User: The target is a carbohydrate binding module family 9 domain-containing protein from Bacteroidota, and the binder is a nanobody.
Target sequence: MLVFLFSCTKPESNATSEEKNGSDTADRIGDGNYNAHKASEEIVIDGKGDEKSWDKATWAPLKYKWLGEDYTPEDFSGRYKILWNEDKIYYLVEITDDILNDQRPDPFNDWWEDDCLELFIDEDKSGGNHQFNHNAFAYHITLDYDAVDIGPDQKPHLYNKDVETKRTKNGNVYTWEVGMKVFKDTYKDGEDNPPVKLTEGKKLGFAVSYNDNDTTGGRENFVGSMEIPGEDKNRGWIDAGLFGTLELVK
Starting nanobody sequence: DVQLVESGGGSVQAGGSLRLSCAASGKTDGLTVMGWFRQAPGKEREGVAAGNSIFEKLYYADSVKGRFTVSLDNAENTVYLQMNSLKPEDTALYYCAADFYPFIRALSPREYSYWGQGTQVTVSS

Predicted structure:
Amino acid sequence: MLVFLFSCTKPESNATSEEKNGSDTADRIGDGNYNAHKASEEIVIDGKGDEKSWDKATWAPLKYKWLGEDYTPEDFSGRYKILWNEDKIYYLVEITDDILNDQRPDPFNDWWEDDCLELFIDEDKSGGNHQFNHNAFAYHITLDYDAVDIGPDQKPHLYNKDVETKRTKNGNVYTWEVGMKVFKDTYKDGEDNPPVKLTEGKKLGFAVSYNDNDTTGGRENFVGSMEIPGEDKNRGWIDAGLFGTLELVK
Amino acid sequence: DVQLVESGGGSVQAGGSLRLSCAASGKTDGLTVMGWFRQAPGKEREGVAAGNSIFEKLYYADSVKGRFTVSLDNAENTVYLQMNSLKPEDTALYYCAADFYPFIRALSPREYSYWGQGTQVTVSS
């Protein structure tokens, strides 16, 4: 029986050891790295993920707990796919959650404290500090599809011109579909910024995470696409050096 | 690499006041949220009051609204908790906590990465 392993090496760790058993490239997805295939048609952001190009993308799991209590797959699970074309990176993220009621009143819950899909991108995979600067972007996508990050002025900004999101529900599975333009660290809030034209072979830093906020007082899950070492589990918001490698392939 | 030190605890009669301080030192640049938490004997740690500097919001537990005020002194990297009209039920070990990530639930203790050692507040009848 062939066991499918998620065996993606982080950039610093792959210099010394052979990948696992020489199995095909599928074994390298899900350890924080991803090879994204080029979409062969327009991806319509409608939350459905029904374009044929999605069929060639491999699912990767959201399996690294950053915060929260232990959970079972019946309580929560997540997985993602990534595609690209010259203009955008596309995400398809499936979240399975047995309790998802974000309409319960809680006077201490702001909209940004509810369930949130988080997409981190470092255009040139430079790593380093991205807190309050655009060396990388940390888009926090709300249930109302607002893409939020904190700018150099240390204030929240909306990036809805740059990030388009839709979501659908089927049973307890929520599907998020996102189209994201990519920018260099020269991005200026409030100005017209030219997006990067994406090309085959480009490598970016990336992370995907989901903040599963059960406002009934019990379960709070914060899971991501790569491991965050150390005691500051929110460090991905500061240090782009923790991101995995997203490689744009044919 | 962030140190939080609470002070100002002590004993007071019901109806009295105390002011707690929490001084942050070390690599504190970029802290965005600070909060006060408490744990009474036999109870779980609970949120009391907190501030988020990015969203410019203050948060209070229902049990302390109107009696406690949280405030910041950015020049001193210090957060204060002014506690007025104290009740015996406020007796607890009070902790300061902080984080660099602004998208957390401000009164949820499990979402904070950095903690002080606590200061005792005792309110007698």
Residues are numbered sequentially along each chain. The structures are modelled, so every effect on binding here is a prediction, not a measurement. To begin, what does I104Y do in CDR3 of the nanobody?

Expert: It ranks far lower than the starting design, which stays the best design so far. The binder's I104 makes only light contact with the target's W112, E113 and N234. With Y104 the model gives no reliable placement, so there are no new contacts to read. A likely reason is size: a large aromatic ring may not fit where a smaller aliphatic side chain did.

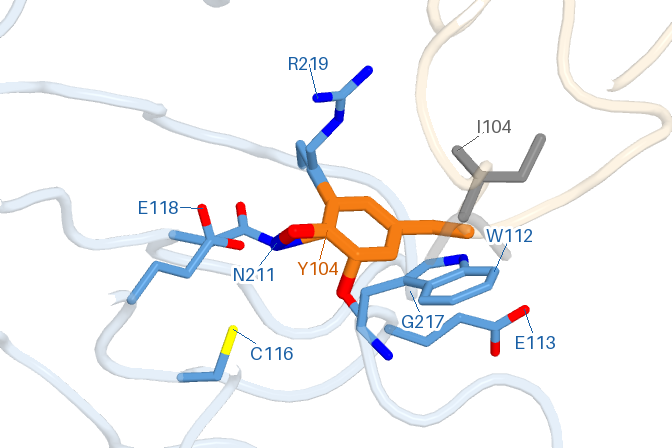
I104Y in the binder, with the old side chain in gray, the new one in orange and target residues including W112 and E113 in blue. Here and below, any dashes link polar atoms that lie close in one sampled model; a bond that most other predictions lack is treated as absent in the text.

User: What about D29V in CDR1, which swaps a negative charge for a small hydrophobic side chain?

Expert: This variant ranks about level with the starting design, so it isn't carried forward. Neither D29 nor V29 holds a steady contact with the target. That probably explains the flat result: the mutation changes the chemistry at a position the interface doesn't use.

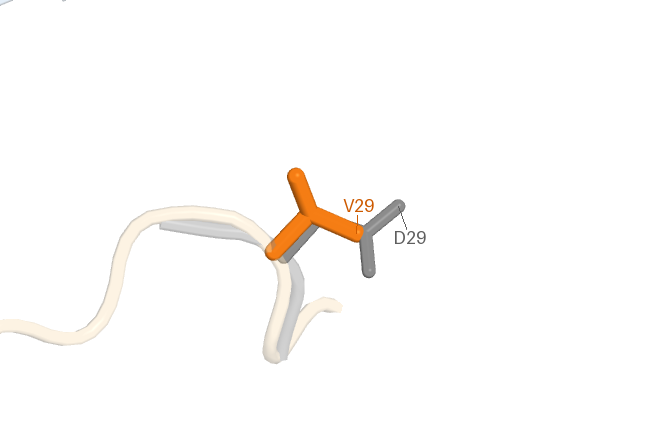
D29V in the binder, where no target residue is close enough to be drawn.

User: Now a pair in CDR3, R105K+L107Y. Does the positive charge at 105 need to be arginine?

Expert: Apparently not, since the pair is expected to make little difference, and the starting design remains the best. The binder's R105 forms a salt bridge with the target's E220 and rests against E113. K105 keeps both and adds contact with N213. L107 has no steady partner, and Y107 only grazes E113. The binder also settles a little differently on the target. Keeping the positive charge opposite E220 may be what holds the ranking steady.

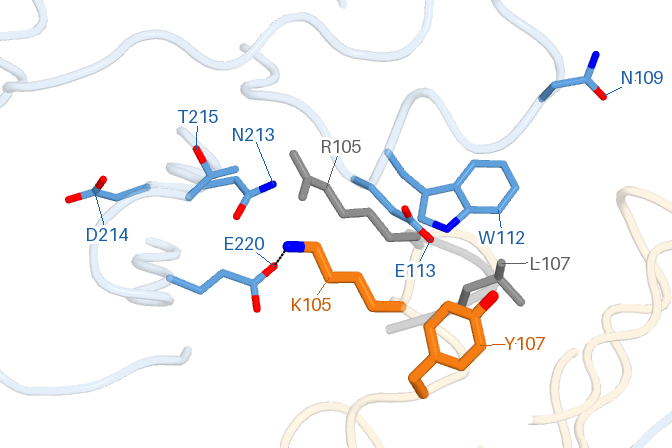
R105K+L107Y in the binder, near the target's E113, N213 and E220.

User: And I54K+F100V, one mutation in CDR2 and one in CDR3?

Expert: Predicted binding suffers badly: the variant ranks far lower, and the starting design stays in place. I54 lies against the target's F132, I150 and Q154, while F100 covers I238. Neither replacement is placed reliably. Putting a charged lysine among largely hydrophobic neighbors is a plausible cause, but F100V also trims a hydrophobic contact, and the pair can't separate the two.

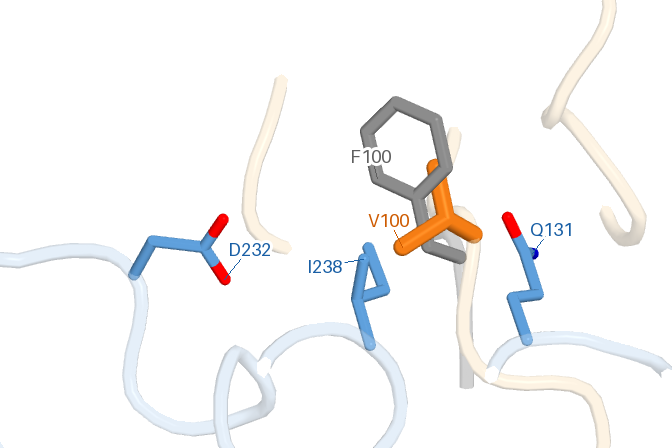
F100V in the binder, beside the target's Q131, D232 and I238.

User: Next is N52I+R110S. N52 is in CDR2 and R110 in CDR3; what do they contribute?

Expert: The pair ranks lower than the starting design, which is kept. N52 has only a slight contact with the target's W112, whereas R110 forms salt bridges with E69 and E220. The modelled position of the new side chains is too uncertain to interpret. Serine is short and uncharged, so it can't replace those salt bridges, which may account for the drop, though N52I could share the blame.

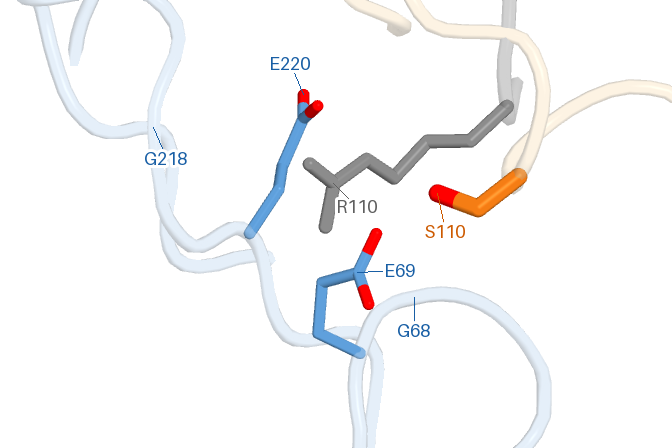
R110S in the binder, near the target's G68, E69 and E220.

User: F103 is in the middle of CDR3. What happens with F103H?

Expert: The variant is expected to hurt binding, and the best design so far is still the starting one. F103 sits against the target's W112, H140, V148 and I150, a mostly hydrophobic and aromatic group. H103 has no dependable modelled position. Histidine is also a ring, but a smaller and more polar one, so it probably suits these neighbors less well.

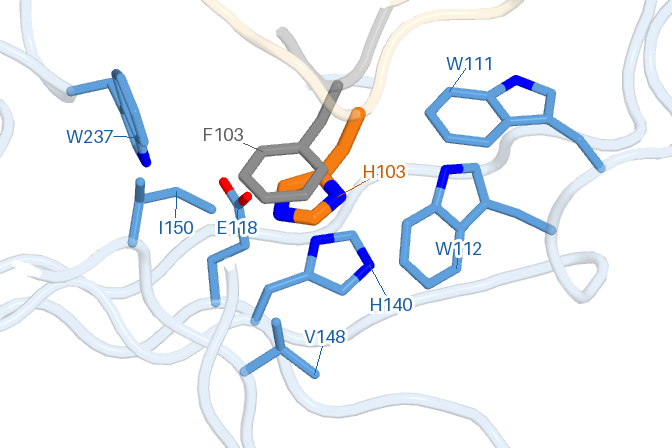
F103H in the binder, surrounded by target residues including H140, V148, I150 and W237.

User: How does P102D+Y114Q compare, with both mutations in CDR3?

Expert: It ranks far lower, so neither mutation is kept. P102 rests on the target's W237. Y114 both hydrogen-bonds to D232 and lies against it. The model can't place either new side chain with confidence. Trading proline for a charged aspartate beside a tryptophan is an unpromising exchange, but glutamine also replaces the Y114 ring, so the loss can't be assigned to one position.

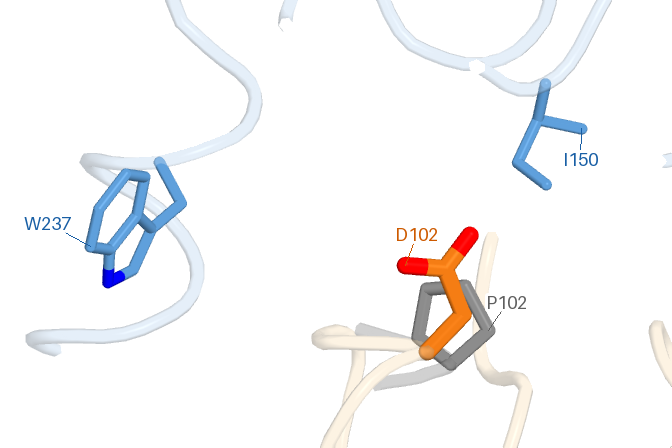
P102D in the binder, near the target's I150 and W237.

User: D99 is close to the target's D232, and both are negative. Does N52V+D99F, which removes that charge, help?

Expert: No, the variant ranks far lower and the starting design holds its place. D99 does sit near a like charge, but it also hydrogen-bonds to the target's N234. Phenylalanine's side chain can't make that bond, which may outweigh any relief from repulsion. N52 touches W112 only lightly. Neither new residue has a trustworthy position, and the two effects remain tangled.

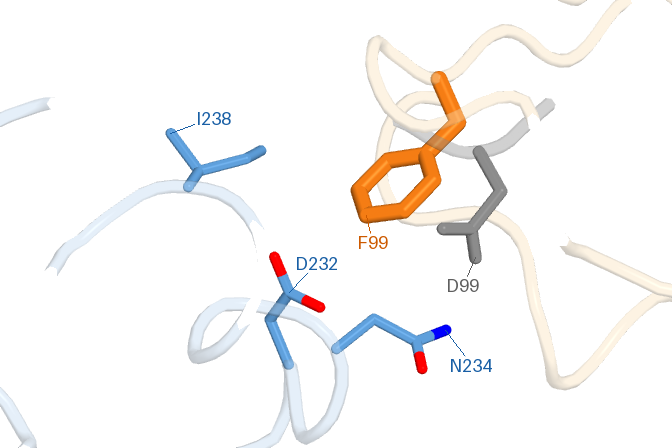
D99F in the binder, near the target's D232, N234 and I238.

User: In CDR2, what does F55T+K57E do?

Expert: Together these mutations are expected to hurt, and the starting design stays the best. F55 lies against the target's W112 and P156, and K57 forms a salt bridge with D110. The new contacts can't be read with confidence. K57E would set a negative charge near the negative D110, a likely problem, while F55T gives up an aromatic ring. Either could contribute.

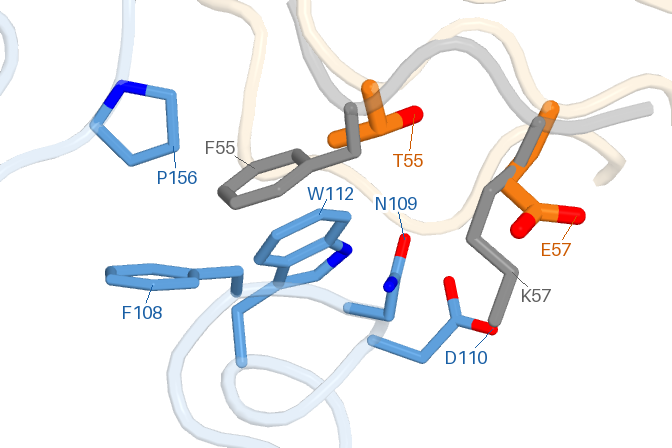
F55T+K57E in the binder, near the target's D110, W112 and P156.

User: A106G is a very small change in CDR3. Does it register?

Expert: Hardly: the variant ranks about the same as the best design so far, which doesn't change. A106 has only a faint contact with the target's E113, and G106 has no steady one. So little is lost that a level result is unsurprising.

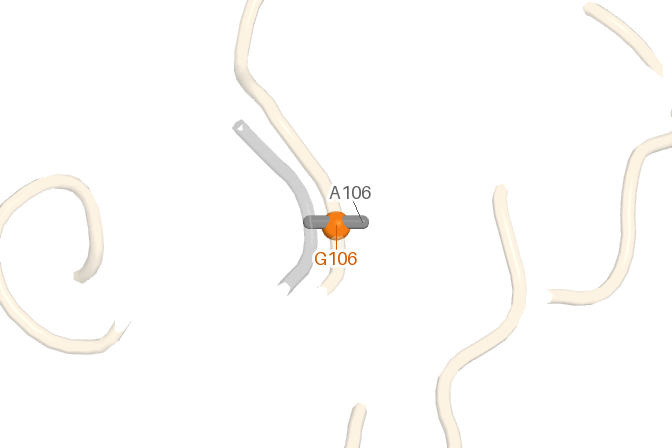
A106G in the binder, where no target residue is close enough to be drawn.

User: K57S+I104M returns to two positions already tried. What do these replacements do?

Expert: The pair ranks about level, so the starting design is retained. S57 loses the salt bridge to the target's D110 and finds no steady replacement. M104 gains a hydrogen bond from its backbone to W112, while the binder's Y101 no longer touches F222. The gain and losses may roughly cancel. Methionine is also slimmer than the tyrosine tried at 104, which could be why it is tolerated.

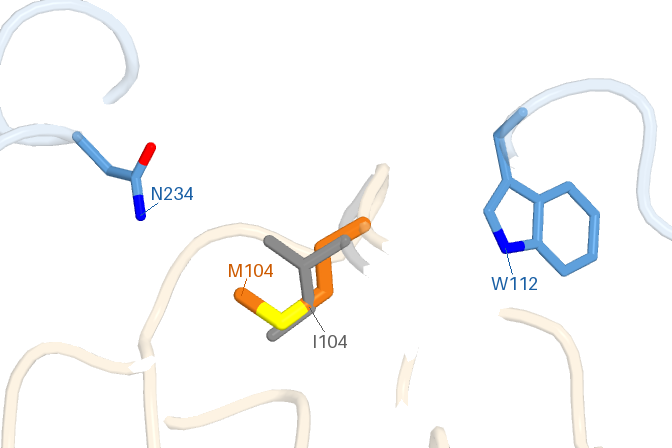
I104M in the binder, near the target's W112 and N234.

User: What about Y112L, also in CDR3?

Expert: No real change is predicted, and the mutation isn't adopted. Y112 has no steady contact with the target, and neither does L112. Losing an aromatic ring probably matters little when the ring isn't touching the target.

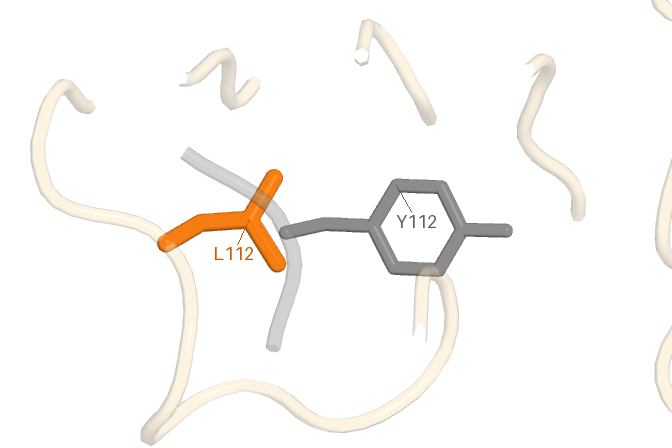
Y112L in the binder, where no target residue is close enough to be drawn.

User: Next door is E111, close to the target's E220. What does E111Q do?

Expert: It ranks higher and becomes the best design so far. E111 places a negative charge near another one. Q111 is neutral, hydrogen-bonds to the target's N213 and rests against F222. Elsewhere, K57 now touches W112, Y101 hydrogen-bonds to N211, and the backbone of A106 bonds to E113, though Y101 loses its contact with H140. Since this is a single mutation, the predicted gain belongs to it, and relief of charge repulsion is a reasonable explanation.

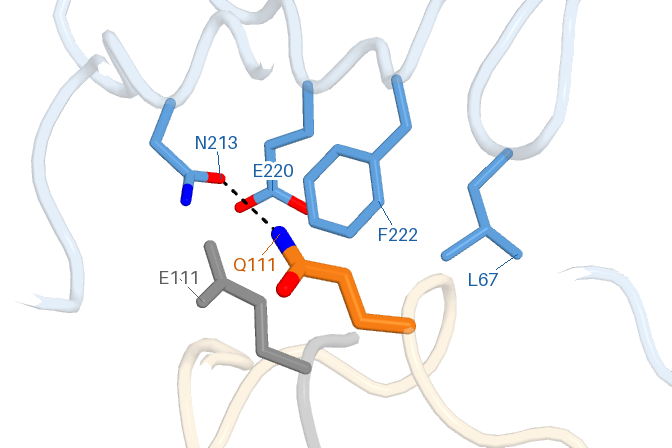
E111Q in the binder, near the target's L67, N213, E220 and F222.

User: With Q111 in place, how does T28S+A106V fare?

Expert: It comes out about even, so the E111Q design is kept. T28, in CDR1, has no steady contact before or after the mutation. At 106, the backbone hydrogen bond to the target's E113 disappears, leaving V106 with a slight touch on the same residue. That bond seems to count for little in the predicted ranking.

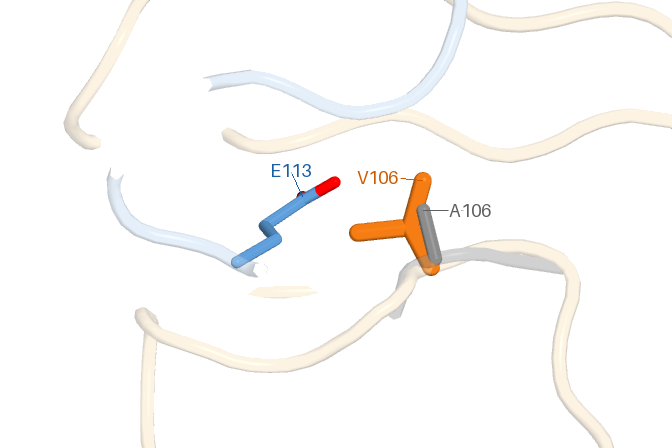
A106V in the binder, near the target's E113.

User: Y101N+R110L removes a large ring and a positive charge from CDR3. What is the result?

Expert: The variant ranks higher, so both mutations join E111Q in the best design so far. Y101 hydrogen-bonds to the target's E118 and N211 and lies against E118, F222, N234 and W237. N101 keeps only N234 and W237, now with a hydrogen bond to N234. R110 loses its salt bridge to E69, but L110 rests on G68, E69 and E220. The binder shifts, D99 gains contact with N234, S113 gains a hydrogen bond to it, and K57 loses some contact with D110. These contacts don't clearly explain the gain, nor show which mutation matters more.

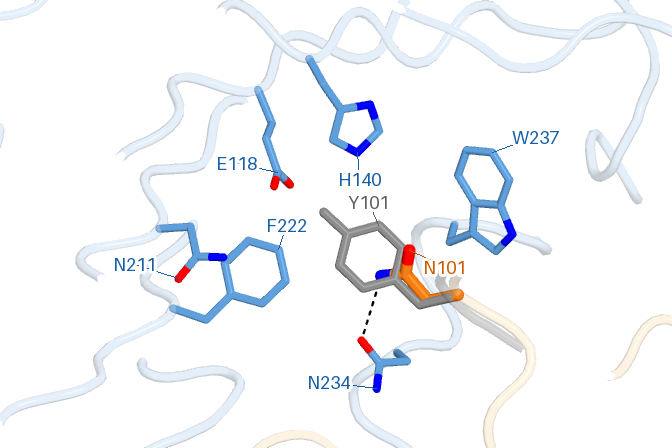
Y101N in the binder, near target residues including E118, N211, N234 and W237.

User: On that design, what does F55V+F103H do?

Expert: It ranks far lower, and the best design so far is unchanged. F55 sits against the target's P156, and F103 against H140, V148, I150 and W237. Neither new side chain has a reliable modelled position. Both mutations shrink an aromatic side chain, which probably weakens contact with this hydrophobic surface, though their shares can't be separated.

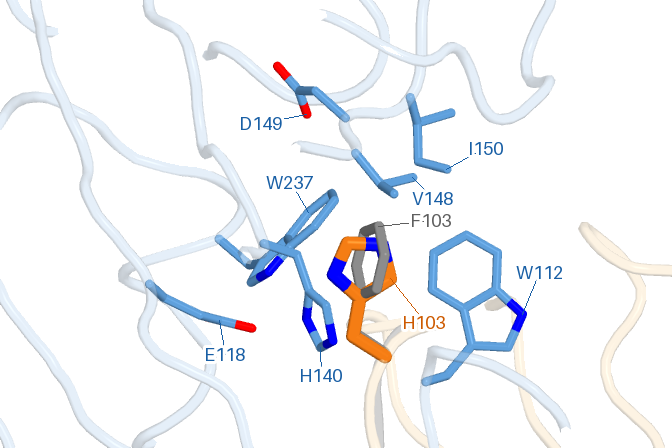
F103H in the binder, near target residues including H140, V148, I150 and W237.

User: And F103W+S113Y, which enlarges two CDR3 side chains?

Expert: This pair ranks higher, and both mutations are carried forward. W103 keeps F103's contacts with the target's H140, V148, I150 and W237 and adds W111 and D149. S113 gives up hydrogen bonds to D232 and N234, while Y113 lies against E231 and D232. The binder moves again: F55 reaches W111, but P102 leaves W237 and Y114 loses its hydrogen bond to D232. Broader aromatic contact is a likely reason, though the two mutations aren't tested apart.

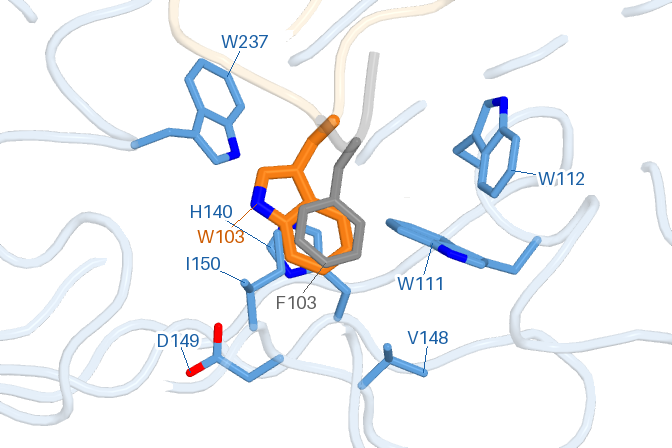
F103W in the binder, near target residues including W111, H140, V148, I150 and W237.

User: Which design is the best overall, then?

Expert: It is the last variant, which carries Y101N, F103W, R110L, E111Q and S113Y. It ranks far higher than the starting design, although its modelled interface deserves only moderate confidence.
Final nanobody sequence: DVQLVESGGGSVQAGGSLRLSCAASGKTDGLTVMGWFRQAPGKEREGVAAGNSIFEKLYYADSVKGRFTVSLDNAENTVYLQMNSLKPEDTALYYCAADFNPWIRALSPLQYYYWGQGTQVTVSS

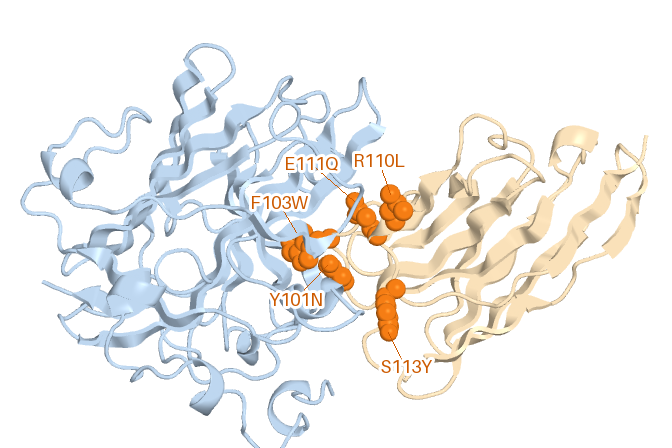
The whole final complex, with the target in pale blue, the binder in pale orange and the side chains that differ from the start as orange spheres.

User: What does this target want from a binder?

Expert: The predictions favor a broad aromatic side chain at 103, set among the target's W111, H140, V148, I150 and W237. Tryptophan ranks well there alongside S113Y, while histidine ranks lower both alone and in a pair. In CDR2, they favor keeping hydrophobic I54 against F132 and I150, and aromatic F55 near W112 and P156, though the evidence for both comes from paired mutations.

Charge needs matching to the local surface. Near the target's E220, neutral Q111 is preferred to glutamate, and a positive side chain at 105 fits, whether arginine or lysine. At 110, leucine appears in a better variant and serine in a worse one, so a salt bridge there doesn't seem essential. At 57, serine is tolerated in one pair, but glutamate, facing D110, appears in a variant that ranks lower. D99 is worth keeping for its hydrogen bond to N234, despite nearby D232.

The predictions also advise against tyrosine at 104 and, more tentatively, against changing P102 and Y114 together to aspartate and glutamine. Positions 29, 106 and 112 tolerate the changes tried, so they offer room to vary the sequence but little sign of stronger predicted binding.